Biochemist: The target is a Helicobacter methyltransferase FkbM domain-containing protein, possibly just one domain: MKIDTDGFDFKVLRSARETLEMHKPCIYFEWDKFHLEAQNENVLSIFSFLGELGYEWAIIYDNFGNLLCTISTSDTQNLALLMKYTKISNCNIFYYDVLLFHSISDCEEYLRYKGV

The starting design is a 67-residue minibinder: GSSPRYLKLEVSVIVEGKKESYSYRLELDENGDIEEKALDEVFEKVSKESGFDLSEYFVIVKGRRED

Structure prediction before any mutation:
């Protein structure tokens, strides 16, 4: 499931709770502070919501399409640091793409396929 | 008063290389929020109209605010 709603992504995802619980799809969205804050979103809020639904791990891509890291959806401190990094004046990373799997085995298979 | 504001959604289901798309409008309240179960209801309608199980197919949700 790819979500691209121009800063409404978190509102859209929260309003799909029953669908996410039933179908447990892979989730993909753009994590962009500017667009999210324009819609009055806390940029970290979705990770606790998805974590409650069983999405425990996120795969983070930079805005050049490079696999940057994996991170626990409960790792609020490091998620906050990732977002703070986009504010560094000499940084060419302004947003991330986030990919989540409901199954740890699917996540591990994806990472193995990507050569991680 | 002011006119209602909307989030225009395009929901696409990708089936065997074919894309089937469905359009919806979701009303935004004064805080810019949508209804609590809005997407659950949209996906139920898409499932019924398409005949596809969303767990079996790739789904893309695109959206923009209507002015």
């Amino acid at each position: 499931m790819k979500i691209d709603t121009d800063g409404f992504d978190f509102k859209v995802l929260r309003s799909a709770r029953e669908t996410l619980e039933m179908h447990k799809p892979c989730i993909y969205f753009e994590w962009d502070k500017f667009h999210l804050e324009a819609q009055n979103e806390n940029v970290l809020s979705i990770f606790s919501f998805l974590g409650e639904l069983g999405y425990e791990w996120a795969i983070i891509y930079d805005n050049f399409g490079n696999l940057l890291c994996t991170i626990s959806t409960s790792d609020t401190q490091n998620l906050a640091l990732l977002m703070k990094y986009t504010k560094i004046s000499n940084c060419n990373i302004f947003y991330y793409d986030v990919l989540l799997f409901h199954s740890i085995s699917d996540c591990e298979e994806y990472l193995r396929y990507k050569g991680v | 008063g002011s006119s209602p504001r909307y989030l225009k959604l395009e929901v696409s289901v990708i089936v065997e290389g074919k894309k089937e798309s469905y359009s919806y409008r979701l009303e935004l309240d004064e805080n810019g929020d949508i209804e609590e179960k809005a997407l659950d209801e949209v996906f139920e309608k898409v499932s019924k109209e398409s005949g596809f199980d969303l767990s079996e197919y790739f789904v893309i949700v695109k959206g923009r605010r209507e002015d």

Where do they meet?

Structural biologist: The binder's third strand pairs with the backbone of target Lys2 and Asp4. Its first helix and the preceding loop lie against the target's helical surface, from Lys11 to Thr19. All structures and binding outcomes here are computed, not measured.

Biochemist: Each round mutates the template, our best design so far. Do D53H, S55H, V61D and R65F weaken binding?

Structural biologist: Yes, severely, in the prediction. Binder Val61 packs against target Ile3 and pairs with the target strand. Aspartate loses both interactions and sits near target Asp4, suggesting repulsion, though the other mutations may contribute.

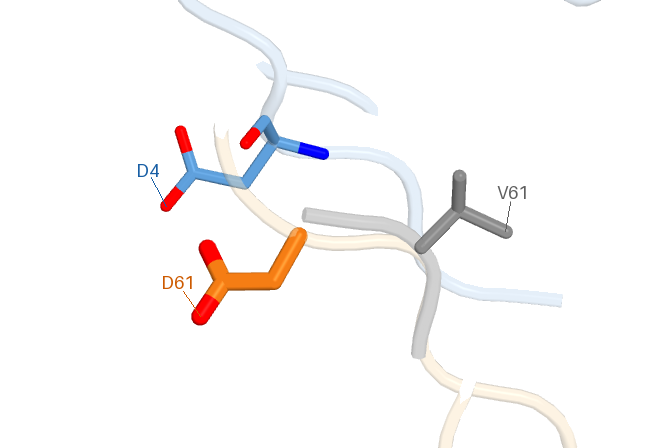
V61D near target Asp4, with the old binder laid onto the new pose, the old side chain gray, the new orange and the target blue. Each close-up shows one of several predicted models, with close polar atoms joined by dashes; the description keeps to bonds found in a majority of the models.

Biochemist: Tell me plainly whether I34L, K37H and L39F help or harm.

Structural biologist: They help predicted binding, and become the template. Binder Phe39 keeps leucine's contacts with target Val12, Ser15 and Ala16 and also reaches Met1, plausibly filling a hydrophobic patch better. Binder Leu34 keeps isoleucine's partners, while His37 trades a salt bridge to target Glu18 for packing. No mutation earns sole credit.

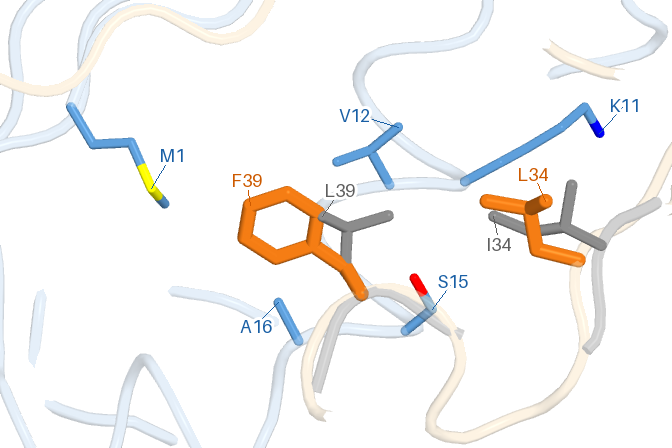
L39F and I34L beside target Met1, Lys11, Val12, Ser15 and Ala16.

Biochemist: How would you describe the impact of E36L, F39E, V59D and K62N?

Structural biologist: Strongly negative, with no reliable complex predicted. Binder Phe39 and Val59 both touch target Met1, and burying carboxylates there is probably costly.

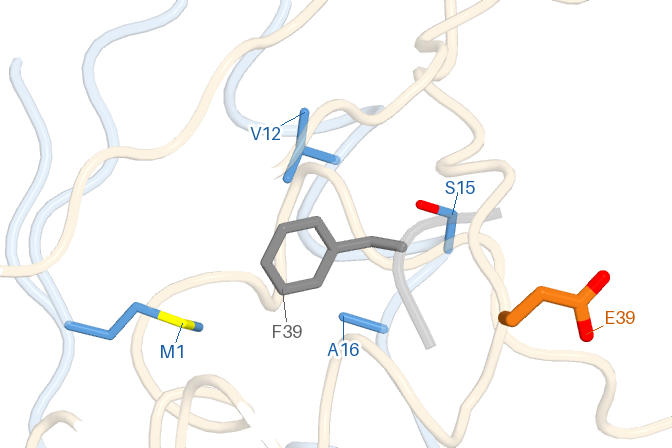
F39E laid onto the earlier pose, near target Met1, Val12, Ser15 and Ala16.

Biochemist: How do L9N, H37A and F39M affect the thermodynamic favourability of binding?

Structural biologist: It is predicted to fall sharply. Binder Met39 keeps the helix contacts but misses target Met1, and binder Ala37 no longer rests on target Glu18. Thinner packing may be responsible.

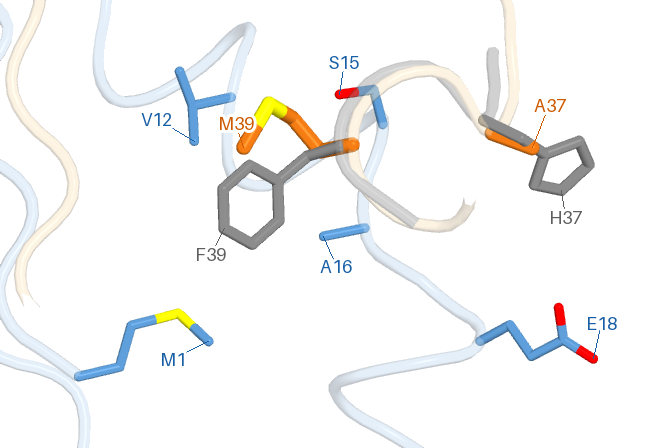
F39M and H37A with target Met1, Val12, Ser15, Ala16 and Glu18.

Biochemist: Do L34N, E36S, D40F and F43S weaken binding?

Structural biologist: Yes, greatly: no convincing arrangement is predicted. Binder Leu34 and Phe43 give way to small polar residues, and phenylalanine cannot make the side-chain hydrogen bonds that binder Asp40 offers target Glu18 and Thr19.

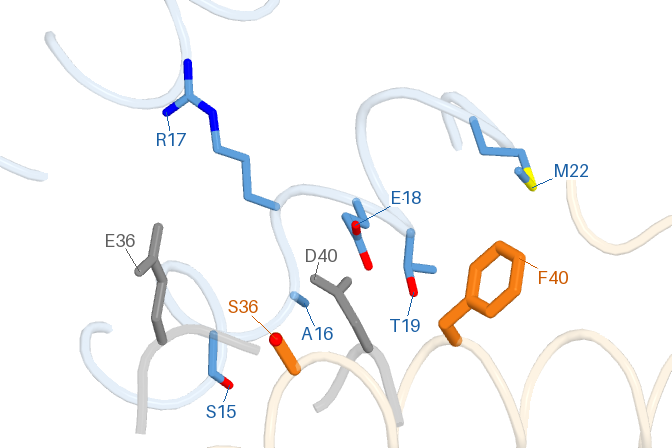
D40F and E36S beside target Ser15 through Thr19.

Biochemist: Do D33K, L34W and D53K help or harm?

Structural biologist: They harm predicted binding badly. Binder Lys33 loses aspartate's salt bridge to target Lys11. Binder Trp34, perhaps too bulky, touches that lysine but leaves target Val12 and Ser15.

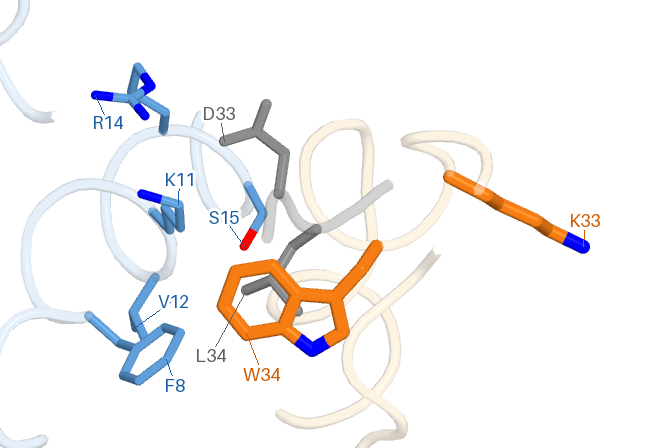
L34W and D33K near target Phe8, Lys11, Val12, Arg14 and Ser15.

Biochemist: What is the impact of D40R, F43Y, V61E and G63S?

Structural biologist: Very negative, most likely; the modelled binder finds no dependable placement. Arginine removes the hydrogen-bond acceptors of binder Asp40, and glutamate puts charge where binder Val61 meets target Met1 and Ile3. Either could matter.

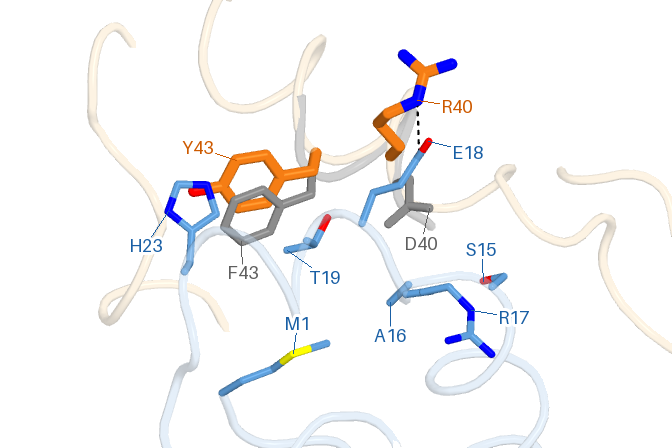
D40R and F43Y with target Met1, Ser15 through Thr19, and His23.

Biochemist: What happens to favourability with D33N, L34A and H37I?

Structural biologist: The computed favourability drops steeply. The binder loop appears to shift, with Ile37 taking over target Lys11 and Val12 from the shortened residue 34. The salt bridge to target Lys11 disappears, as does a backbone bond from binder Phe39 to target Ser15.

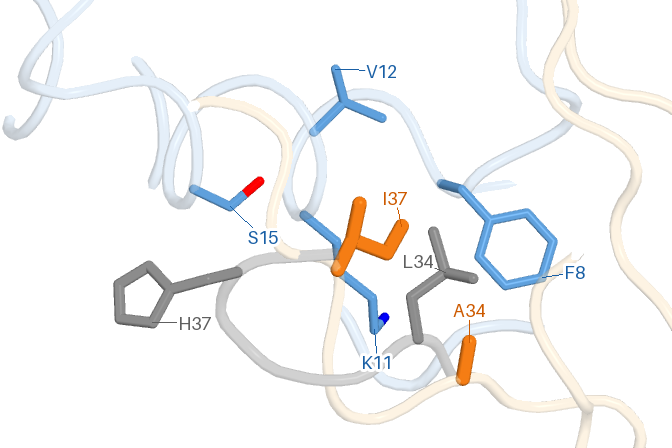
H37I and L34A near target Phe8, Lys11, Val12 and Ser15, with the old binder laid onto the new pose.

Biochemist: Do D33Q, L34I and R65K weaken binding?

Structural biologist: No, predicted binding looks about the same, so the template stays. Binder Ile34 still covers target Lys11 and Val12, and binder Lys65 still meets target Phe8. Glutamine gives up the salt bridge, which therefore seems dispensable.

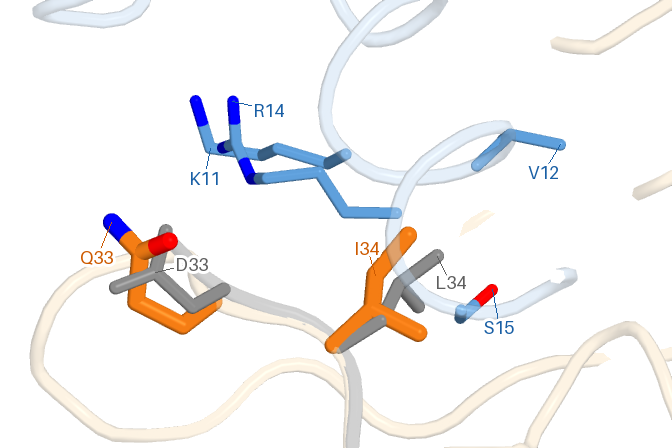
L34I and D33Q beside target Lys11, Val12, Arg14 and Ser15.

Biochemist: Plainly, do D33Y, L34N, F39N and V61T help or harm?

Structural biologist: They harm it greatly, leaving no credible predicted complex. Binder Leu34, Phe39 and Val61 all turn polar, probably a poor match for target Met1, Ile3 and Val12.

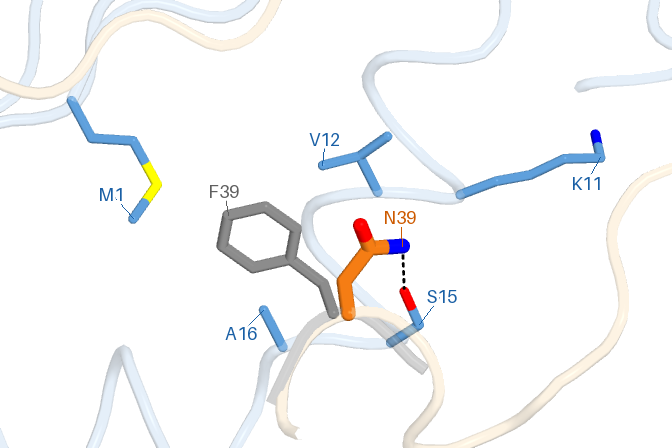
F39N with target Met1, Lys11, Val12, Ser15 and Ala16.

Biochemist: How would you describe the impact of G1H, F39M, E49A and L54I?

Structural biologist: Negative, by prediction. Binder Ile54 gains packing against target Thr19 and His23, but binder Met39 again misses target Met1, as do binder Val59 and Val61. Those losses may outweigh the gain.

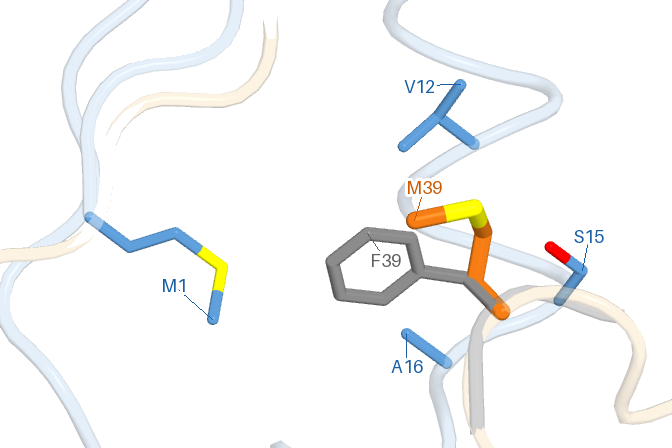
F39M beside target Met1, Val12, Ser15 and Ala16.

Biochemist: How does favourability respond to E35Y, E36P, A38L and V61A?

Structural biologist: It goes far down in the model. Binder Ala61 preserves strand pairing but lacks valine's contacts with target Met1 and Ile3, suggesting backbone bonds alone are insufficient. The other positions only graze the target, although proline might distort the loop.

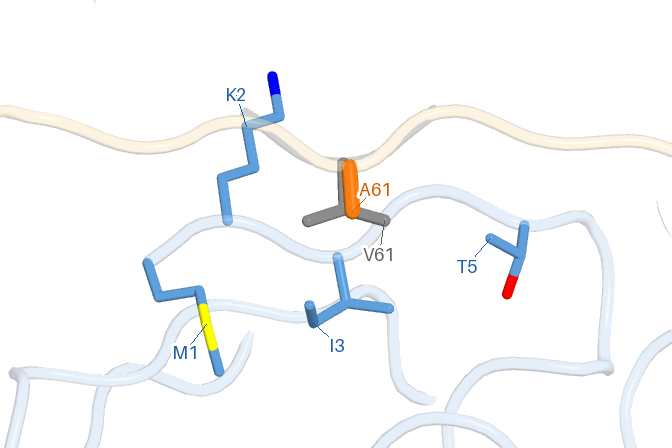
V61A near target Met1, Lys2, Ile3 and Thr5.

Biochemist: Do A38T, F39P and V59T weaken binding?

Structural biologist: Yes, drastically, with no trustworthy pose predicted. Proline lacks both the ring and the backbone NH of binder Phe39, so packing and hydrogen bonding around target Ser15 could both suffer.

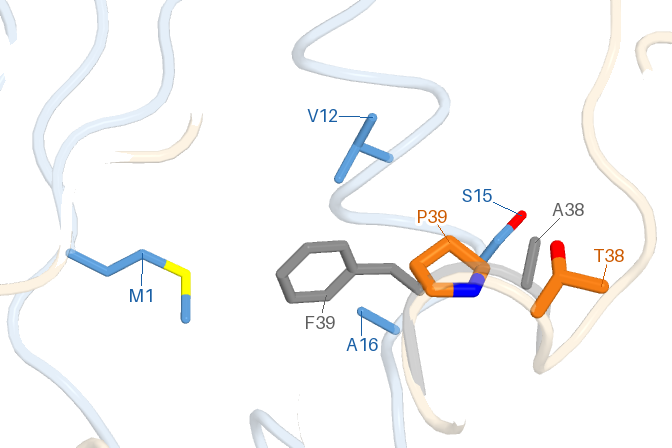
F39P and A38T with target Met1, Val12, Ser15 and Ala16.

Biochemist: Tell me whether G32N, L54I, V59I and R65M help or harm.

Structural biologist: They help in the prediction, giving a new template. Where glycine hardly reaches the target, binder Asn32 lies against target Phe8 and hydrogen-bonds to target Gln39. Binder Asp33 adds a salt bridge to target Arg14. That loop may explain the gain, though nothing isolates it. Binder Met65 keeps arginine's contact with target Phe8, while binder Ile59 keeps strand pairing but loses target Met1.

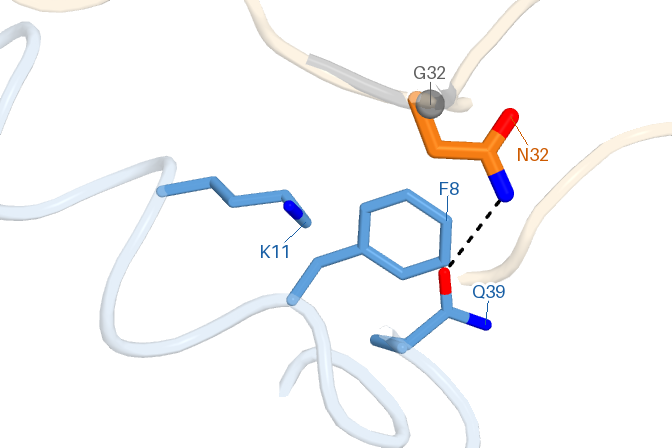
G32N beside target Phe8, Lys11 and Gln39.

Biochemist: What impact do E35L, A38S, D40V and G63K have?

Structural biologist: A strongly negative one, as modelled. Binder Asp40 hydrogen-bonds to the backbone of target Ser15, Glu18 and Thr19, and to the Thr19 side chain, apparently capping a helix. Valine loses all of these, and binder Phe39 also loses its bonds to target Ser15.

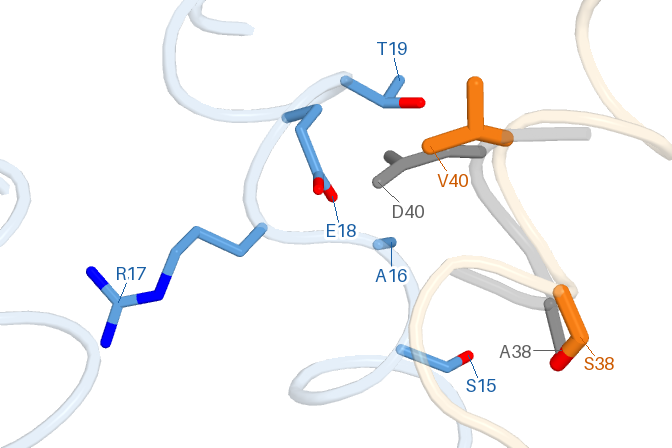
D40V and A38S near target Ser15 through Thr19.

Biochemist: How is favourability affected by L7W, D40I, F43W and K62S?

Structural biologist: It is expected to plunge, and no clear binding mode emerges. The carboxylate of binder Asp40 is gone again, while the tryptophans may crowd target Phe8, Thr19 and His23.

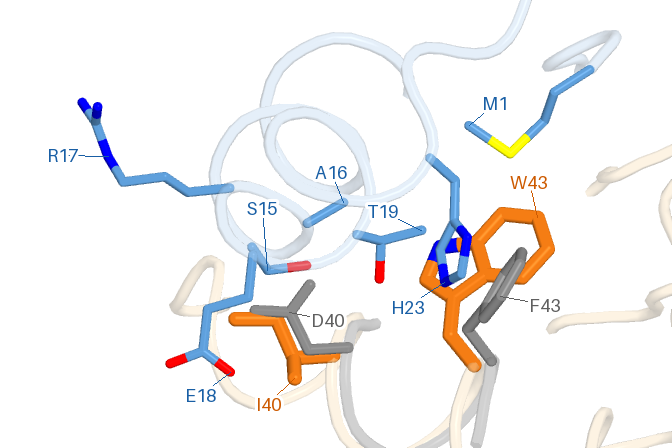
D40I and F43W laid onto the earlier pose, near target Met1, Ser15 through Thr19, and His23.

Biochemist: Do H37N, F39Y, F43Q and F58E weaken binding?

Structural biologist: No, modelled binding is essentially unchanged, and the template stays. Binder Tyr39 retains all of phenylalanine's contacts, including target Met1, so either ring seems suitable. Binder Gln43 keeps target Thr19 but lets go of His23.

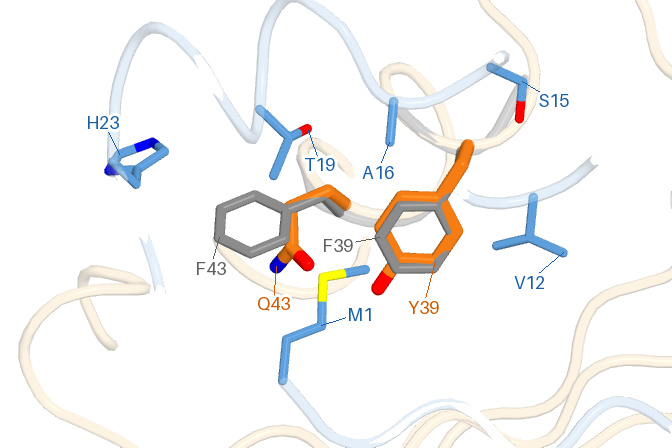
F39Y and F43Q with target Met1, Val12, Ser15, Ala16, Thr19 and His23.

Biochemist: Do E36T, H37Y and F39S help or harm?

Structural biologist: They harm predicted binding severely. Binder Ser39 adds hydrogen bonds to target Val12 and Ser15 but loses Met1. The other mutated positions keep their contacts, suggesting those bonds cannot replace the ring's packing.

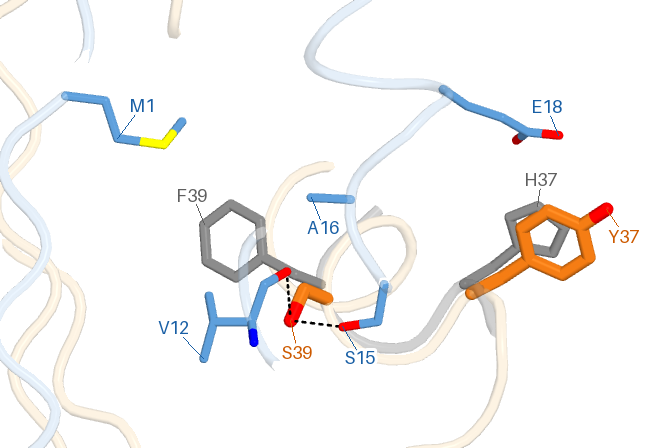
F39S and H37Y beside target Met1, Val12, Ser15, Ala16 and Glu18.

Biochemist: Which design comes out best?

Structural biologist: The template from round fourteen: GSSPRYLKLEVSVIVEGKKESYSYRLELDENNDLEEHAFDEVFEKVSKESGFDISEYFIIVKGRMED

It carries G32N, I34L, K37H, L39F, L54I, V59I and R65M. It is predicted to bind far better than the start, with a confidently modelled interface.

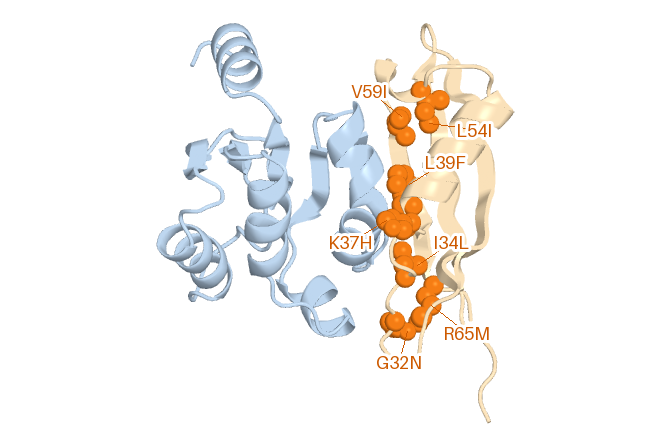
The final complex, with the target pale blue, the binder pale orange and side chains that differ from the start as orange spheres.

Biochemist: So what does this target want from a binder?

Structural biologist: The mutations come in groups, so each preference is an inference. The predictions favour phenylalanine or tyrosine at binder position 39, spanning target Met1, Val12, Ser15 and Ala16. They favour binder Asp40 for hydrogen bonding to target Glu18 and Thr19, and binder Val61 on a paired strand, covering target Ile3. Binder position 34 suits leucine or isoleucine against target Val12, and binder Asn32 may add grip at target Phe8 and Gln39.

Binder positions 33, 37, 43 and 65 accept some substitutions. Avoid charge at binder positions 59 and 61, small or very bulky residues at 34, losing the ring at 39, and replacing the aspartate at 40.